# Tuning an antibody against pyridoxamine 5'-phosphate oxidase

The target is pyridoxamine 5'-phosphate oxidase from Actinomycetes, possibly just one domain of it. The site spans several strands, with neighbouring loops and helices.

Target sequence: MASLPDNVKTIVDGKNFATIATINADGSPQTSVVWIGRDGDDLLVSTVKGRLKDRNLRRDPRVSVTVVDHENPYNYFEARGTVTFTEKGGSELINTLSHKYTGGDYTGDEGTDNVRVIVRITPEKLTGYAL

Starting antibody Fv: VH: EVQLVQSGGDLVQPGGSLRLSCAVSGFTYNSPYMTWVRQAPGRGLEWVSLIISDSLTFYADSVKGRFTISRDNSKNTLYLQMNSLRVEDTAVYYCARYRQTRNDTPGPAYWGQGTLVTVSS VL: DIQMTQSPSALSASVGDRVTITCQASQDISRYVNWYQQKPGKAPKLLIYDASNLFTGVPSRFSGGGSGTDFTFTISSLQPEDIATYYCHQSYSSRDTFGQGTKVELK

Folding the sequences together gives this model.
Amino acid sequence: MASLPDNVKTIVDGKNFATIATINADGSPQTSVVWIGRDGDDLLVSTVKGRLKDRNLRRDPRVSVTVVDHENPYNYFEARGTVTFTEKGGSELINTLSHKYTGGDYTGDEGTDNVRVIVRITPEKLTGYAL
Amino acid sequence: EVQLVQSGGDLVQPGGSLRLSCAVSGFTYNSPYMTWVRQAPGRGLEWVSLIISDSLTFYADSVKGRFTISRDNSKNTLYLQMNSLRVEDTAVYYCARYRQTRNDTPGPAYWGQGTLVTVSS
Amino acid sequence: DIQMTQSPSALSASVGDRVTITCQASQDISRYVNWYQQKPGKAPKLLIYDASNLFTGVPSRFSGGGSGTDFTFTISSLQPEDIATYYCHQSYSSRDTFGQGTKVELK
């Protein structure tokens, strides 16, 4: 497991969007843009049970996450690692992320059967100029 | 083997404060999910608090505003800071760790032996 | 909060009897019910998780079932060492709750 340097923590804690990469069933890459949070040296991402990134990571837990400081794009990092999942706390996480990024409660799941999932990413290797 | 070693139980007066500690060892996985559960003498189990992450903490209504759950990852130790203690807080307090699998986090699976907190004048 | 109503509050049975305890949730909680055994002076011990899964090292005479709001816990053949209080517990929400317990005694 890798410890996150202070500058990396600052980038994650800011309002910077993350790109998460997962592995499709045929081995091809899949990327998407997500809100990101932190718990110590772990990274937290919200998804919905059954979405593509959820299915990919359950099949193959290898993940890469890149976060770019929107104020200085050369200040970026990539974290590679593995993931775990829990539904417990999932709706609270997306709401916490919504407050961070938009300033308000998350309403995007209203009227749906969505089950929010916490994807906890344990970094194993770090790269990028933010180091 | 996973072991949870509790400390910090005491006899305190109403209005007093106490901090409970729960040291975790022998684990094969980082478990950010930990909980406190209490049991008053002769009574059933009552959930008290849960920590999922440093920013995702939850409390029973009976203790909200008075108790604070926290952890120190460098020491693998869970804490419960109890302030403004009342006689009805008298109980054995258990810390417990959720069994965390890659795909789910079932309910608390590993328990400390409990520590007695007595609040009386 | 989600209420877990456990029934019965106490029972007496003989060695070898089939024992059934029920638990009703105040809302649909899917399969996120856990069952604990507690002996006097000891910490609770997880027996069944997610309604029907046997925790590691738990004898096969213990089982669970149900989903939604109605859940059961069964000891297929009661043994003397099974004398304890049993609790259902929901882990569906971030505010866990326990049933009030069922004390199981020998006749």
């Amino acid at each position: 497991m890798a410890s996150l340097p202070d500058n990396v923590k600052t980038i994650v804690d800011g309002k910077n969007f993350a790109t998460i990469a997962t592995i499709n069933a045929d081995g091809s890459p899949q990327t998407s843009v997500v809100w990101i949070g932190r718990d110590g040296d772990d990274l937290l991402v919200s998804t919905v049970k059954g979405r593509l990134k959820d299915r990919n990571l359950r099949r193959d837990p290898r993940v890469s996450v890149t976060v770019v400081d929107h104020e200085n794009p050369y200040n970026y990092f990539e974290a590679r690692g593995t993931v775990t999942f829990t539904e417990k706390g999932g709706s609270e996480l997306i709401n916490t992320l919504s407050h961070k990024y938009t300033g308000g409660d998350y309403t995007g799941d209203e009227g749906t059967d969505n089950v929010r999932v916490i994807v906890r990413i344990t970094p194993e290797k770090l790269t990028g100029y933010a180091l | 083997e996973v072991q949870l070693v509790q400390s910090g139980g005491d006899l305190v007066q109403p209005g007093g404060s106490l901090r409970l500690s729960c040291a975790v060892s022998g684990f094969t996985y980082n478990s950010p999910y930990m909980t406190w559960v209490r049991q008053a003498p002769g009574r059933g189990l009552e959930w008290v608090s849960l920590i999922i992450s440093d920013s995702l903490t939850f409390y029973a209504d009976s203790v909200k505003g008075r108790f604070t759950i926290s952890r120190d990852n460098s020491k693998n130790t869970l804490y419960l800071q109890m302030n403004s203690l009342r006689v009805e807080d008298t109980a054995v307090y258990y810390c417990a760790r959720y069994r965390q699998t890659r795909n789910d986090t079932p309910g608390p699976a590993y328990w400390g032996q409990g520590t007695l907190v007595t609040v009386s004048s | 909060d989600i209420q877990m109503t456990q029934s019965p509050s106490a029972l007496s049975a003989s060695v070898g009897d089939r024992v059934t305890i029920t638990c009703q949730a105040s809302q649909d909680i899917s399969r996120y019910v856990n069952w604990y055994q507690q002996k006097p002076g000891k910490a609770p011990k997880l027996l069944i998780y997610d309604a029907s899964n046997l925790f590691t090292g738990v004898p096969s005479r213990f089982s669970g079932g149900g989903s939604g709001t109605d859940f059961t816990f069964t000891i297929s053949s009661l043994q003397p060492e099974d004398i304890a209080t049993y609790y259902c517990h929901q882990s569906y929400s971030s505010r866990d709750t326990f049933g009030q317990g069922t004390k199981v005694e020998l006749k």

All structures and binding changes here come from computation, not experiment. Antibody residues are marked HC (heavy chain) or LC (light chain) and numbered sequentially along each chain; unmarked residues are the target's. Each round mutates the current lead, the best design so far, and is compared with it.

## The heavy-chain loops and the target's strands

Problem 1. After HC Ser53→Thr + HC Pro106→Val, is the binder predicted to attach better than the starting design?

Solution. Yes, and both mutations enter the current lead. HC Thr53 in CDR-H2 rests against Asp39 as serine did, while HC position 106 in CDR-H3 has no stable contact either way. HC Asn103 gains a hydrogen bond to Arg58 and HC Thr105 settles against Thr86, although HC Pro32 leaves Arg120. Removing proline may let CDR-H3 adjust, but neither mutation is tested alone.

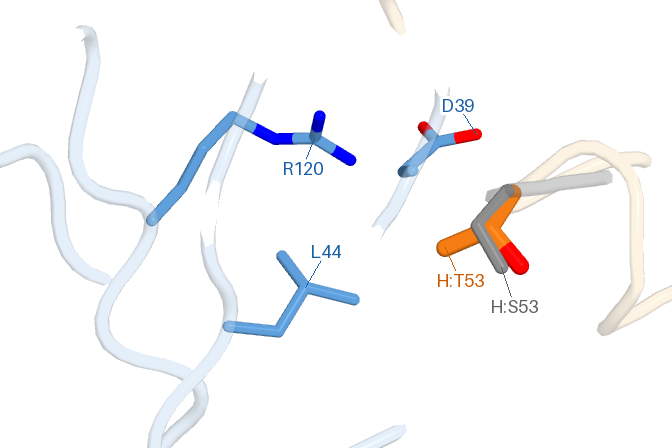
HC Ser53→Thr near Asp39, Leu44 and Arg120, with the old side chain gray, the new one orange and target residues blue. These views use one predicted model apiece and draw its polar contacts as dashes; a bond that most other predictions lack is treated as absent in the text.

Problem 2. Quick check on HC Leu56→Phe + HC Arg102→Pro: predicted gain, loss, or wash?

Solution. A large loss, with no reliable binding pose. In the current lead, HC Leu56 lies against Glu92 and Leu93. HC Arg102 hydrogen-bonds to the backbone of Leu57 and Arg58, touches Arg58, Pro61 and Phe85, and pairs backbones with Phe85. Either a bulky ring or the loss of arginine's reach could be responsible.

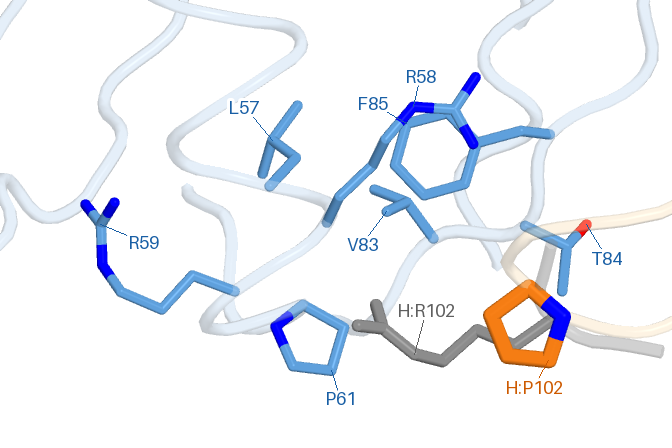
HC Arg102→Pro near Leu57, Arg58, Pro61 and Phe85.

Problem 3. What is the expected binding outcome of HC Thr105→His?

Solution. Probably diminished binding. Histidine still touches Thr86, but trades threonine's hydrogen bond there for one to the Phe85 backbone. HC Tyr33 loses its hold on Lys88, and HC Asn103 its bond to Arg58, suggesting that the larger ring displaces its neighbours.

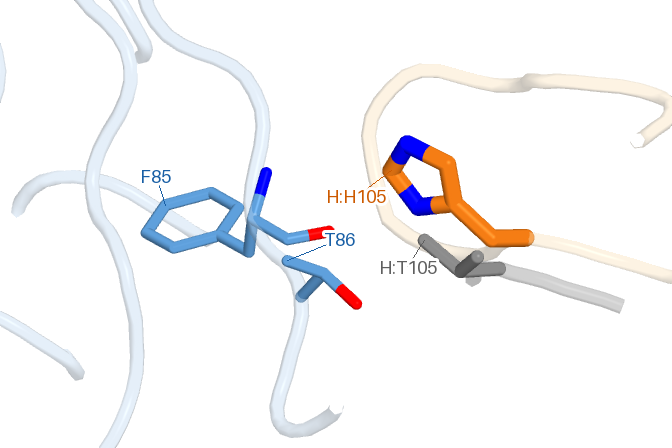
HC Thr105→His beside Phe85 and Thr86.

Problem 4. Is attachment predicted to improve with HC Arg102→Pro alone?

Solution. No, it weakens. Proline keeps the backbone pairing with Phe85 but cannot reach Leu57, Arg58 or Pro61, so the arginine side chain appears useful here. The drop is milder than in round 2, implying that HC Leu56→Phe adds harm in that pair.

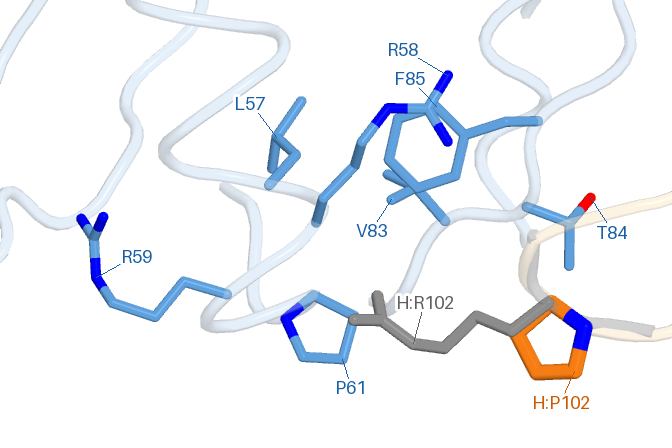
HC Arg102→Pro with Leu57, Arg58, Pro61 and Phe85.

Problem 5. HC Phe58→Arg + HC Asn103→Asp: modelled gain, loss, or wash?

Solution. Loss. HC Arg58 in CDR-H2 keeps phenylalanine's contact with Glu92 and adds a salt bridge. However, HC Asp103 only grazes the target's Arg58, where asparagine made a hydrogen bond, and HC Arg102 slips from Leu57 and Pro61. Charges that look complementary do not pay off in this combination.

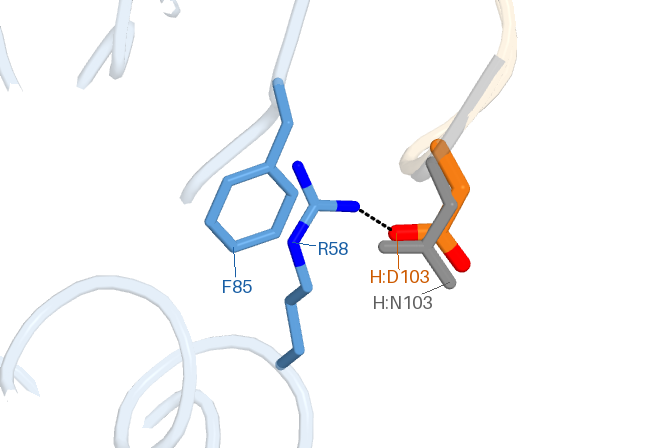
HC Asn103→Asp near Arg58 and Phe85.

Problem 6. How is binding expected to respond to HC Gln100→Met + HC Asn103→Pro?

Solution. Probably much diminished. HC Gln100 brushes Thr86, whereas methionine finds no lasting partner. Proline gives up the bond to Arg58 and only skims Phe85. HC Thr105 gains a bond to the Phe85 backbone, but HC Arg102 loses its own, and HC Tyr33 releases Lys88. Proline's rigid backbone may distort CDR-H3, though its effect is not isolated.

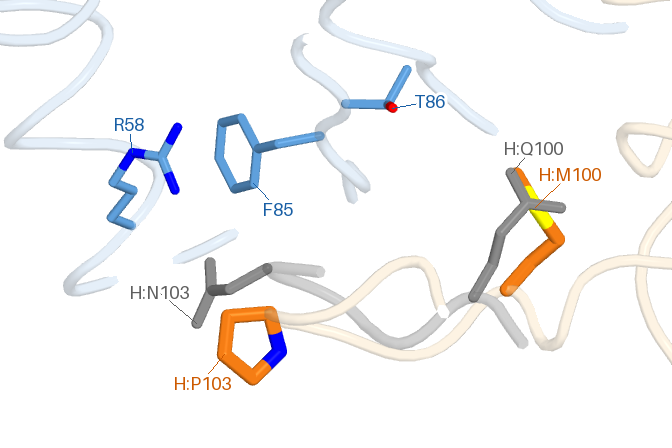
HC Gln100→Met + HC Asn103→Pro near Arg58, Phe85 and Thr86.

Problem 7. Would HC Arg102→Glu + HC Asn103→Gly give better predicted attachment?

Solution. No, far worse. Glutamate retains none of arginine's contacts, and glycine has no side chain to bond with Arg58. HC Tyr33 again lets go of Lys88. An acid is plausibly a poor match for backbone carbonyls, and glycine may loosen the loop.

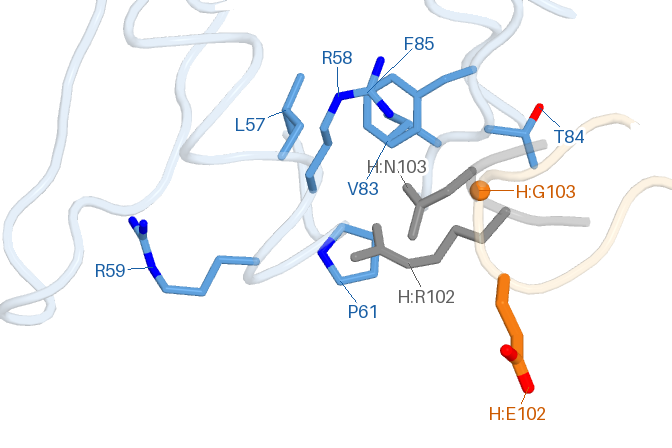
HC Arg102→Glu + HC Asn103→Gly near Leu57, Arg58, Pro61 and Phe85.

## The rim of the site and CDR-H3

Problem 8. Quick check on HC Asn30→Arg + HC Gln100→Leu: computed gain, loss, or wash?

Solution. Gain, and both join the current lead. HC Asn30 in CDR-H1 hardly reaches Asp42; the longer, positive arginine forms a salt bridge with it, leans on Met1 and hydrogen-bonds to the Ala2 backbone. HC Leu100 brushes Thr86 as glutamine did, and HC Tyr33 replaces HC Thr105 in bonding to Thr86. The contacts point toward arginine, but leucine may contribute too.

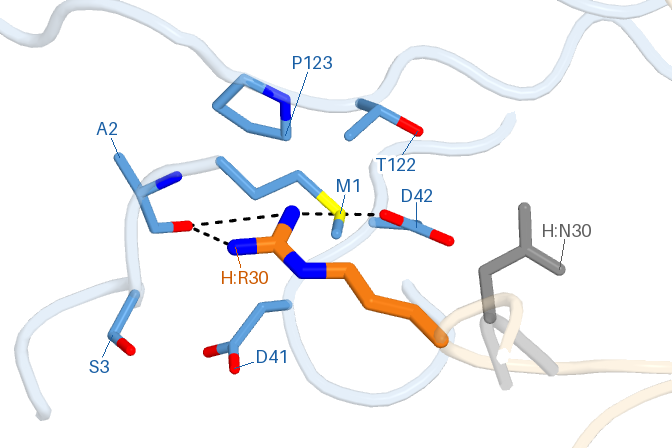
HC Asn30→Arg near Met1, Ala2, Asp41 and Asp42.

Problem 9. What is the expected binding outcome of HC Arg30→Asn + HC Leu100→Arg?

Solution. Probably much diminished binding. Asparagine touches Met1 but surrenders the links to Asp42 and Ala2. HC Arg100 brings positive charge close to Arg120, and HC Asn103 loses its bond to Arg58. Lost attraction and new repulsion may both matter.

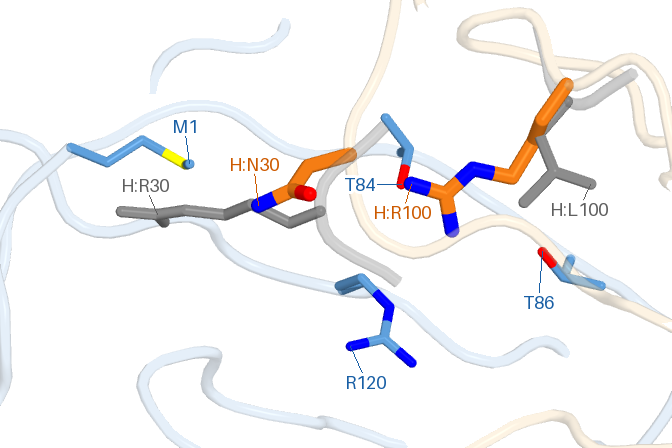
HC Arg30→Asn + HC Leu100→Arg near Met1, Thr84, Thr86 and Arg120, with the old binder laid onto the new pose.

Problem 10. After HC Phe58→His + HC Arg102→Gln, is the binder predicted to attach better?

Solution. No, much less well. Histidine swaps phenylalanine's packing against Glu92 for a hydrogen bond. Glutamine still bonds to the Leu57 and Arg58 backbone and touches Pro61, but loses the pairing with Phe85. Elsewhere, HC Ser31 and HC Asn103 lose hydrogen bonds, and framework residue HC Arg71 nears the like-charged Arg120. The blame cannot be divided between the mutations.

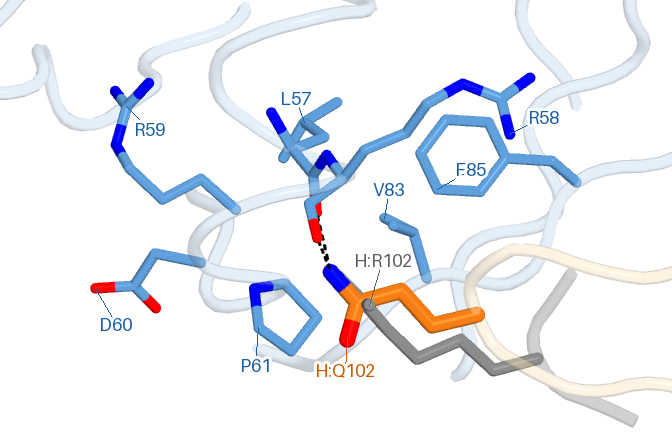
HC Arg102→Gln near Leu57, Arg58, Pro61 and Phe85.

Problem 11. HC Gly107→Val: predicted gain, loss, or wash?

Solution. Gain, so valine is carried forward. Neither residue holds a contact with the target, yet the pose shifts. HC Asp104 forms a salt bridge with Lys49, HC Leu100 meets Thr84, and HC Pro32 returns to Arg120. In exchange, HC Arg30 leaves Met1 and Ala2, and HC Ser31 loses its bond to Asp39. Valine is less flexible than glycine and may steady CDR-H3 in a more suitable shape.

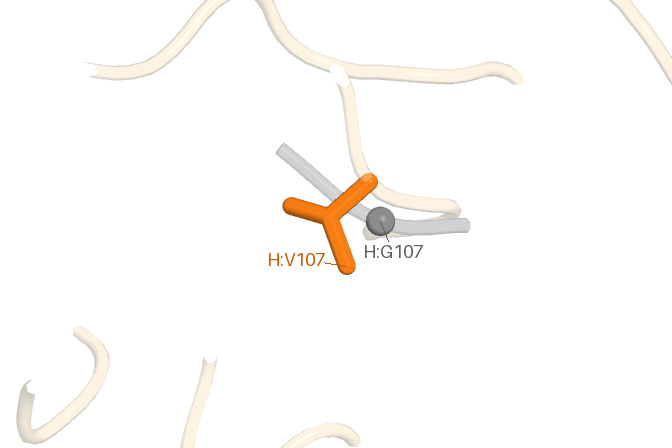
HC Gly107→Val, with no target residue close enough to be drawn.

Problem 12. What binding outcome is expected from HC Pro32→Asn?

Solution. Probably unchanged binding, and the current lead keeps proline. Asparagine drops the contact with Arg120 and makes no stable replacement, so this CDR-H1 contact seems dispensable.

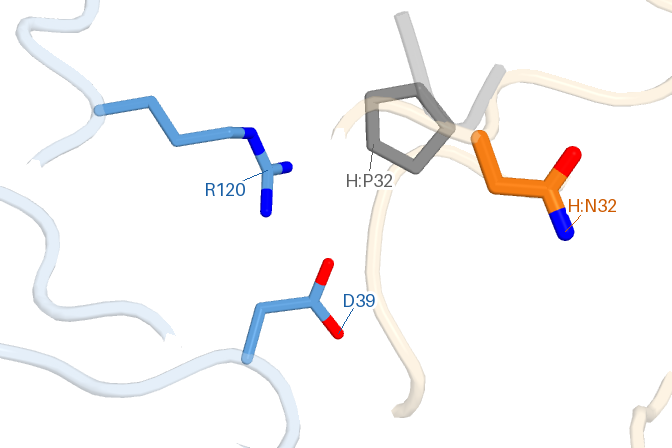
HC Pro32→Asn near Asp39 and Arg120.

## Around Lys88 and Glu92

Problem 13. Does HC Ile52→Leu improve the predicted attachment?

Solution. No, it becomes far weaker. Leucine in CDR-H2 still lies against Lys88, and its backbone bonds to Arg120. HC Arg30 also picks up Met1, Ala2 and Asp41. However, HC Tyr33 loses both its packing and its hydrogen bond with Lys88, and HC Pro32 leaves Arg120. The two side chains differ only in branching, so exact shape seems to matter beside this lysine.

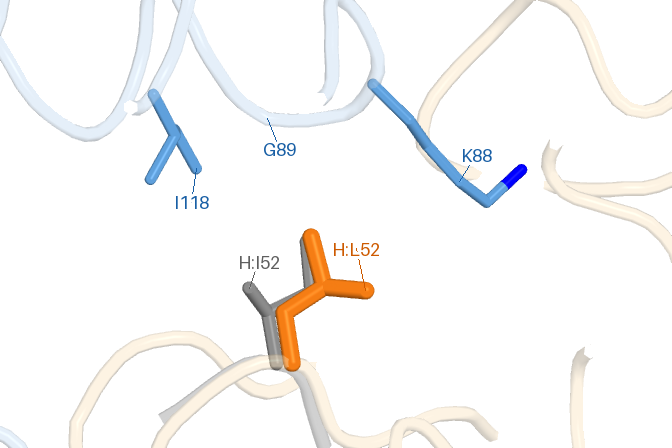
HC Ile52→Leu near Lys88, Gly89 and Ile118.

Problem 14. Quick check on LC Arg95→Tyr: modelled gain, loss, or wash?

Solution. Wash, so arginine stays. Neither side chain at this CDR-L3 position engages the target persistently, which probably explains the tolerance.

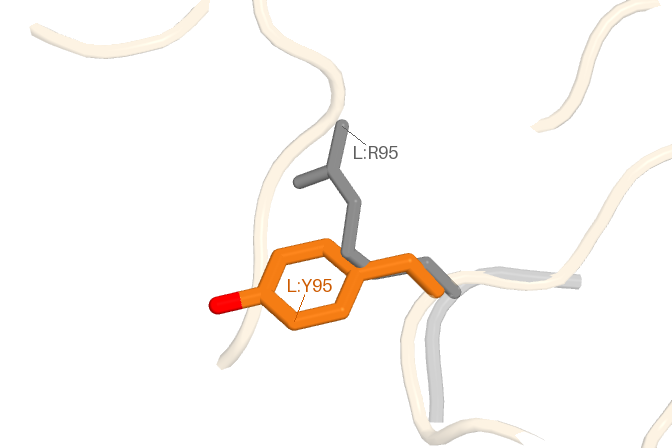
LC Arg95→Tyr, with no target residue near enough to be shown.

Problem 15. What is the expected binding outcome of HC Phe58→Asp?

Solution. Probably much diminished binding. The aromatic ring lies against Glu92, whereas aspartate is short, shares glutamate's charge and makes no stable contact. HC Arg30 regains Met1 and HC Pro32 leaves Arg120. Together with the arginine and histidine variants, which carry other mutations, this suggests that a broad nonpolar face suits the position.

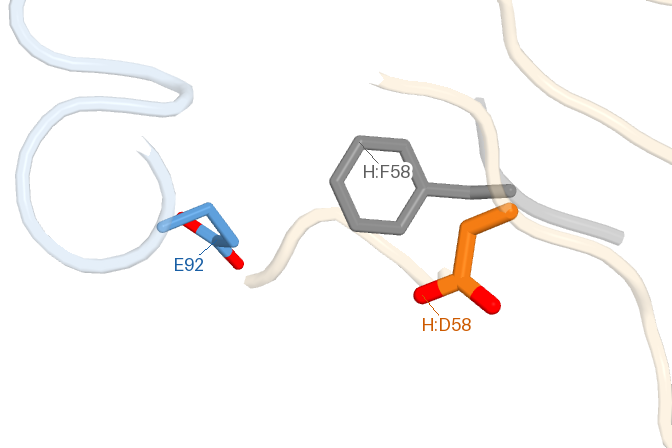
HC Phe58→Asp beside Glu92.

Problem 16. With HC Ile52→Asp + LC Asp96→Trp, is the binder predicted to attach better?

Solution. No, far worse, and no dependable pose emerges. In the current lead, HC Ile52 lies against Lys88 while LC Asp96 in CDR-L3 forms a salt bridge with it. The pair puts a charge where grease was and a bulky ring where the charge was, plausibly spoiling the lysine's pocket from both sides.

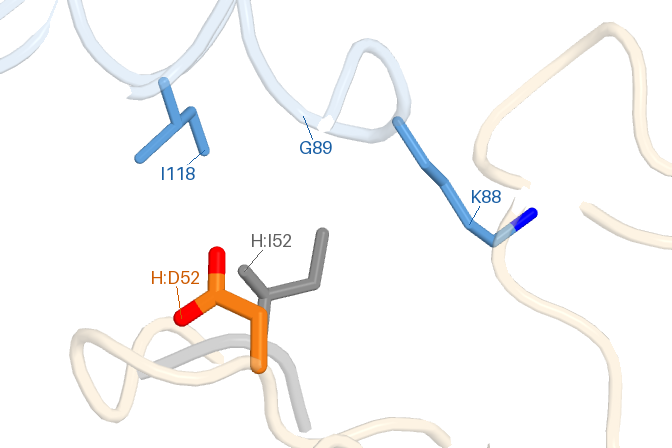
HC Ile52→Asp near Lys88, Gly89 and Ile118, with the variant laid onto the earlier design's pose.

Problem 17. LC Tyr92→Lys + LC Asp96→Glu: computed gain, loss, or wash?

Solution. Wash, and neither is kept. Glutamate preserves the salt bridge to Lys88 and also lies against it. LC Lys92 just grazes Lys88, where tyrosine has no lasting contact, and HC Leu100 leaves Thr84. Either acid appears able to serve at LC position 96.

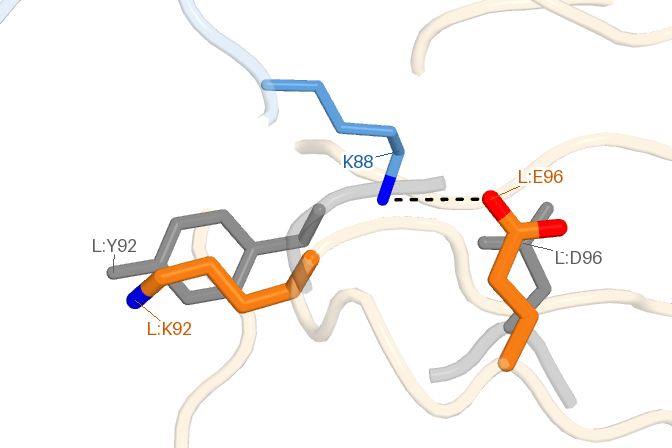
LC Tyr92→Lys + LC Asp96→Glu around Lys88.

## The whole interface

The best design is the lead from round 11, carrying HC Asn30→Arg + HC Ser53→Thr + HC Gln100→Leu + HC Pro106→Val + HC Gly107→Val. It is predicted to bind far better than the start, with a confidently modelled interface.

Final sequence: VH: EVQLVQSGGDLVQPGGSLRLSCAVSGFTYRSPYMTWVRQAPGRGLEWVSLIITDSLTFYADSVKGRFTISRDNSKNTLYLQMNSLRVEDTAVYYCARYRLTRNDTVVPAYWGQGTLVTVSS VL: DIQMTQSPSALSASVGDRVTITCQASQDISRYVNWYQQKPGKAPKLLIYDASNLFTGVPSRFSGGGSGTDFTFTISSLQPEDIATYYCHQSYSSRDTFGQGTKVELK

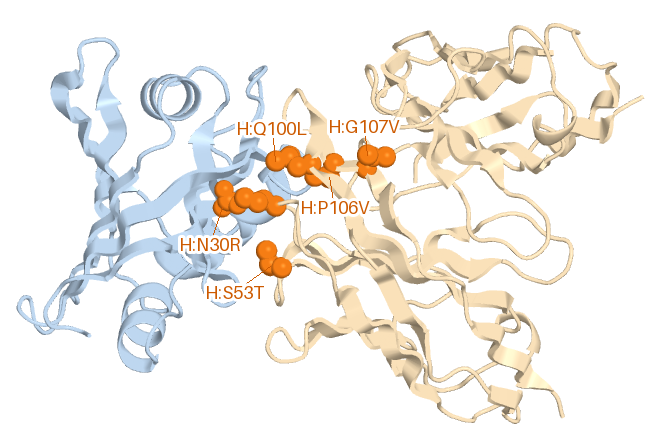
The final complex, with the target pale blue, the binder pale orange and side chains that differ from the start as orange spheres.

The predictions favor a close-fitting pocket for Lys88. HC Tyr33, HC Leu50, HC Ile52, HC Tyr98 and HC Val106 surround it, the backbones of LC Ser91 and LC Ser93 hydrogen-bond to it, and an acid at LC position 96 balances its charge. Nearby, they favor HC Leu56 and HC Phe58 against the helix bearing Glu92 and Leu93, while HC Thr53 and HC Arg71 meet Asp39.

At the rim, the favored pair is a long polar HC Arg30, now bonding to Thr82 and Thr122, and a nonpolar HC Leu100 against Thr84. In CDR-H3, valine is preferred to glycine at HC position 107, and the acidic HC Asp104 bridges Lys49 and Arg58. HC Arg102 and HC Asn103 fare better than every variant replacing them, although those tests precede the pose shift and neither is among the final main contacts.

The predictions argue against reshaping HC Ile52, an acid facing Glu92, histidine at HC position 105 and, less certainly, positive charge near Arg120. Every variant that pulls HC Tyr33 off Lys88 is predicted to bind less well, whatever contacts it gains elsewhere.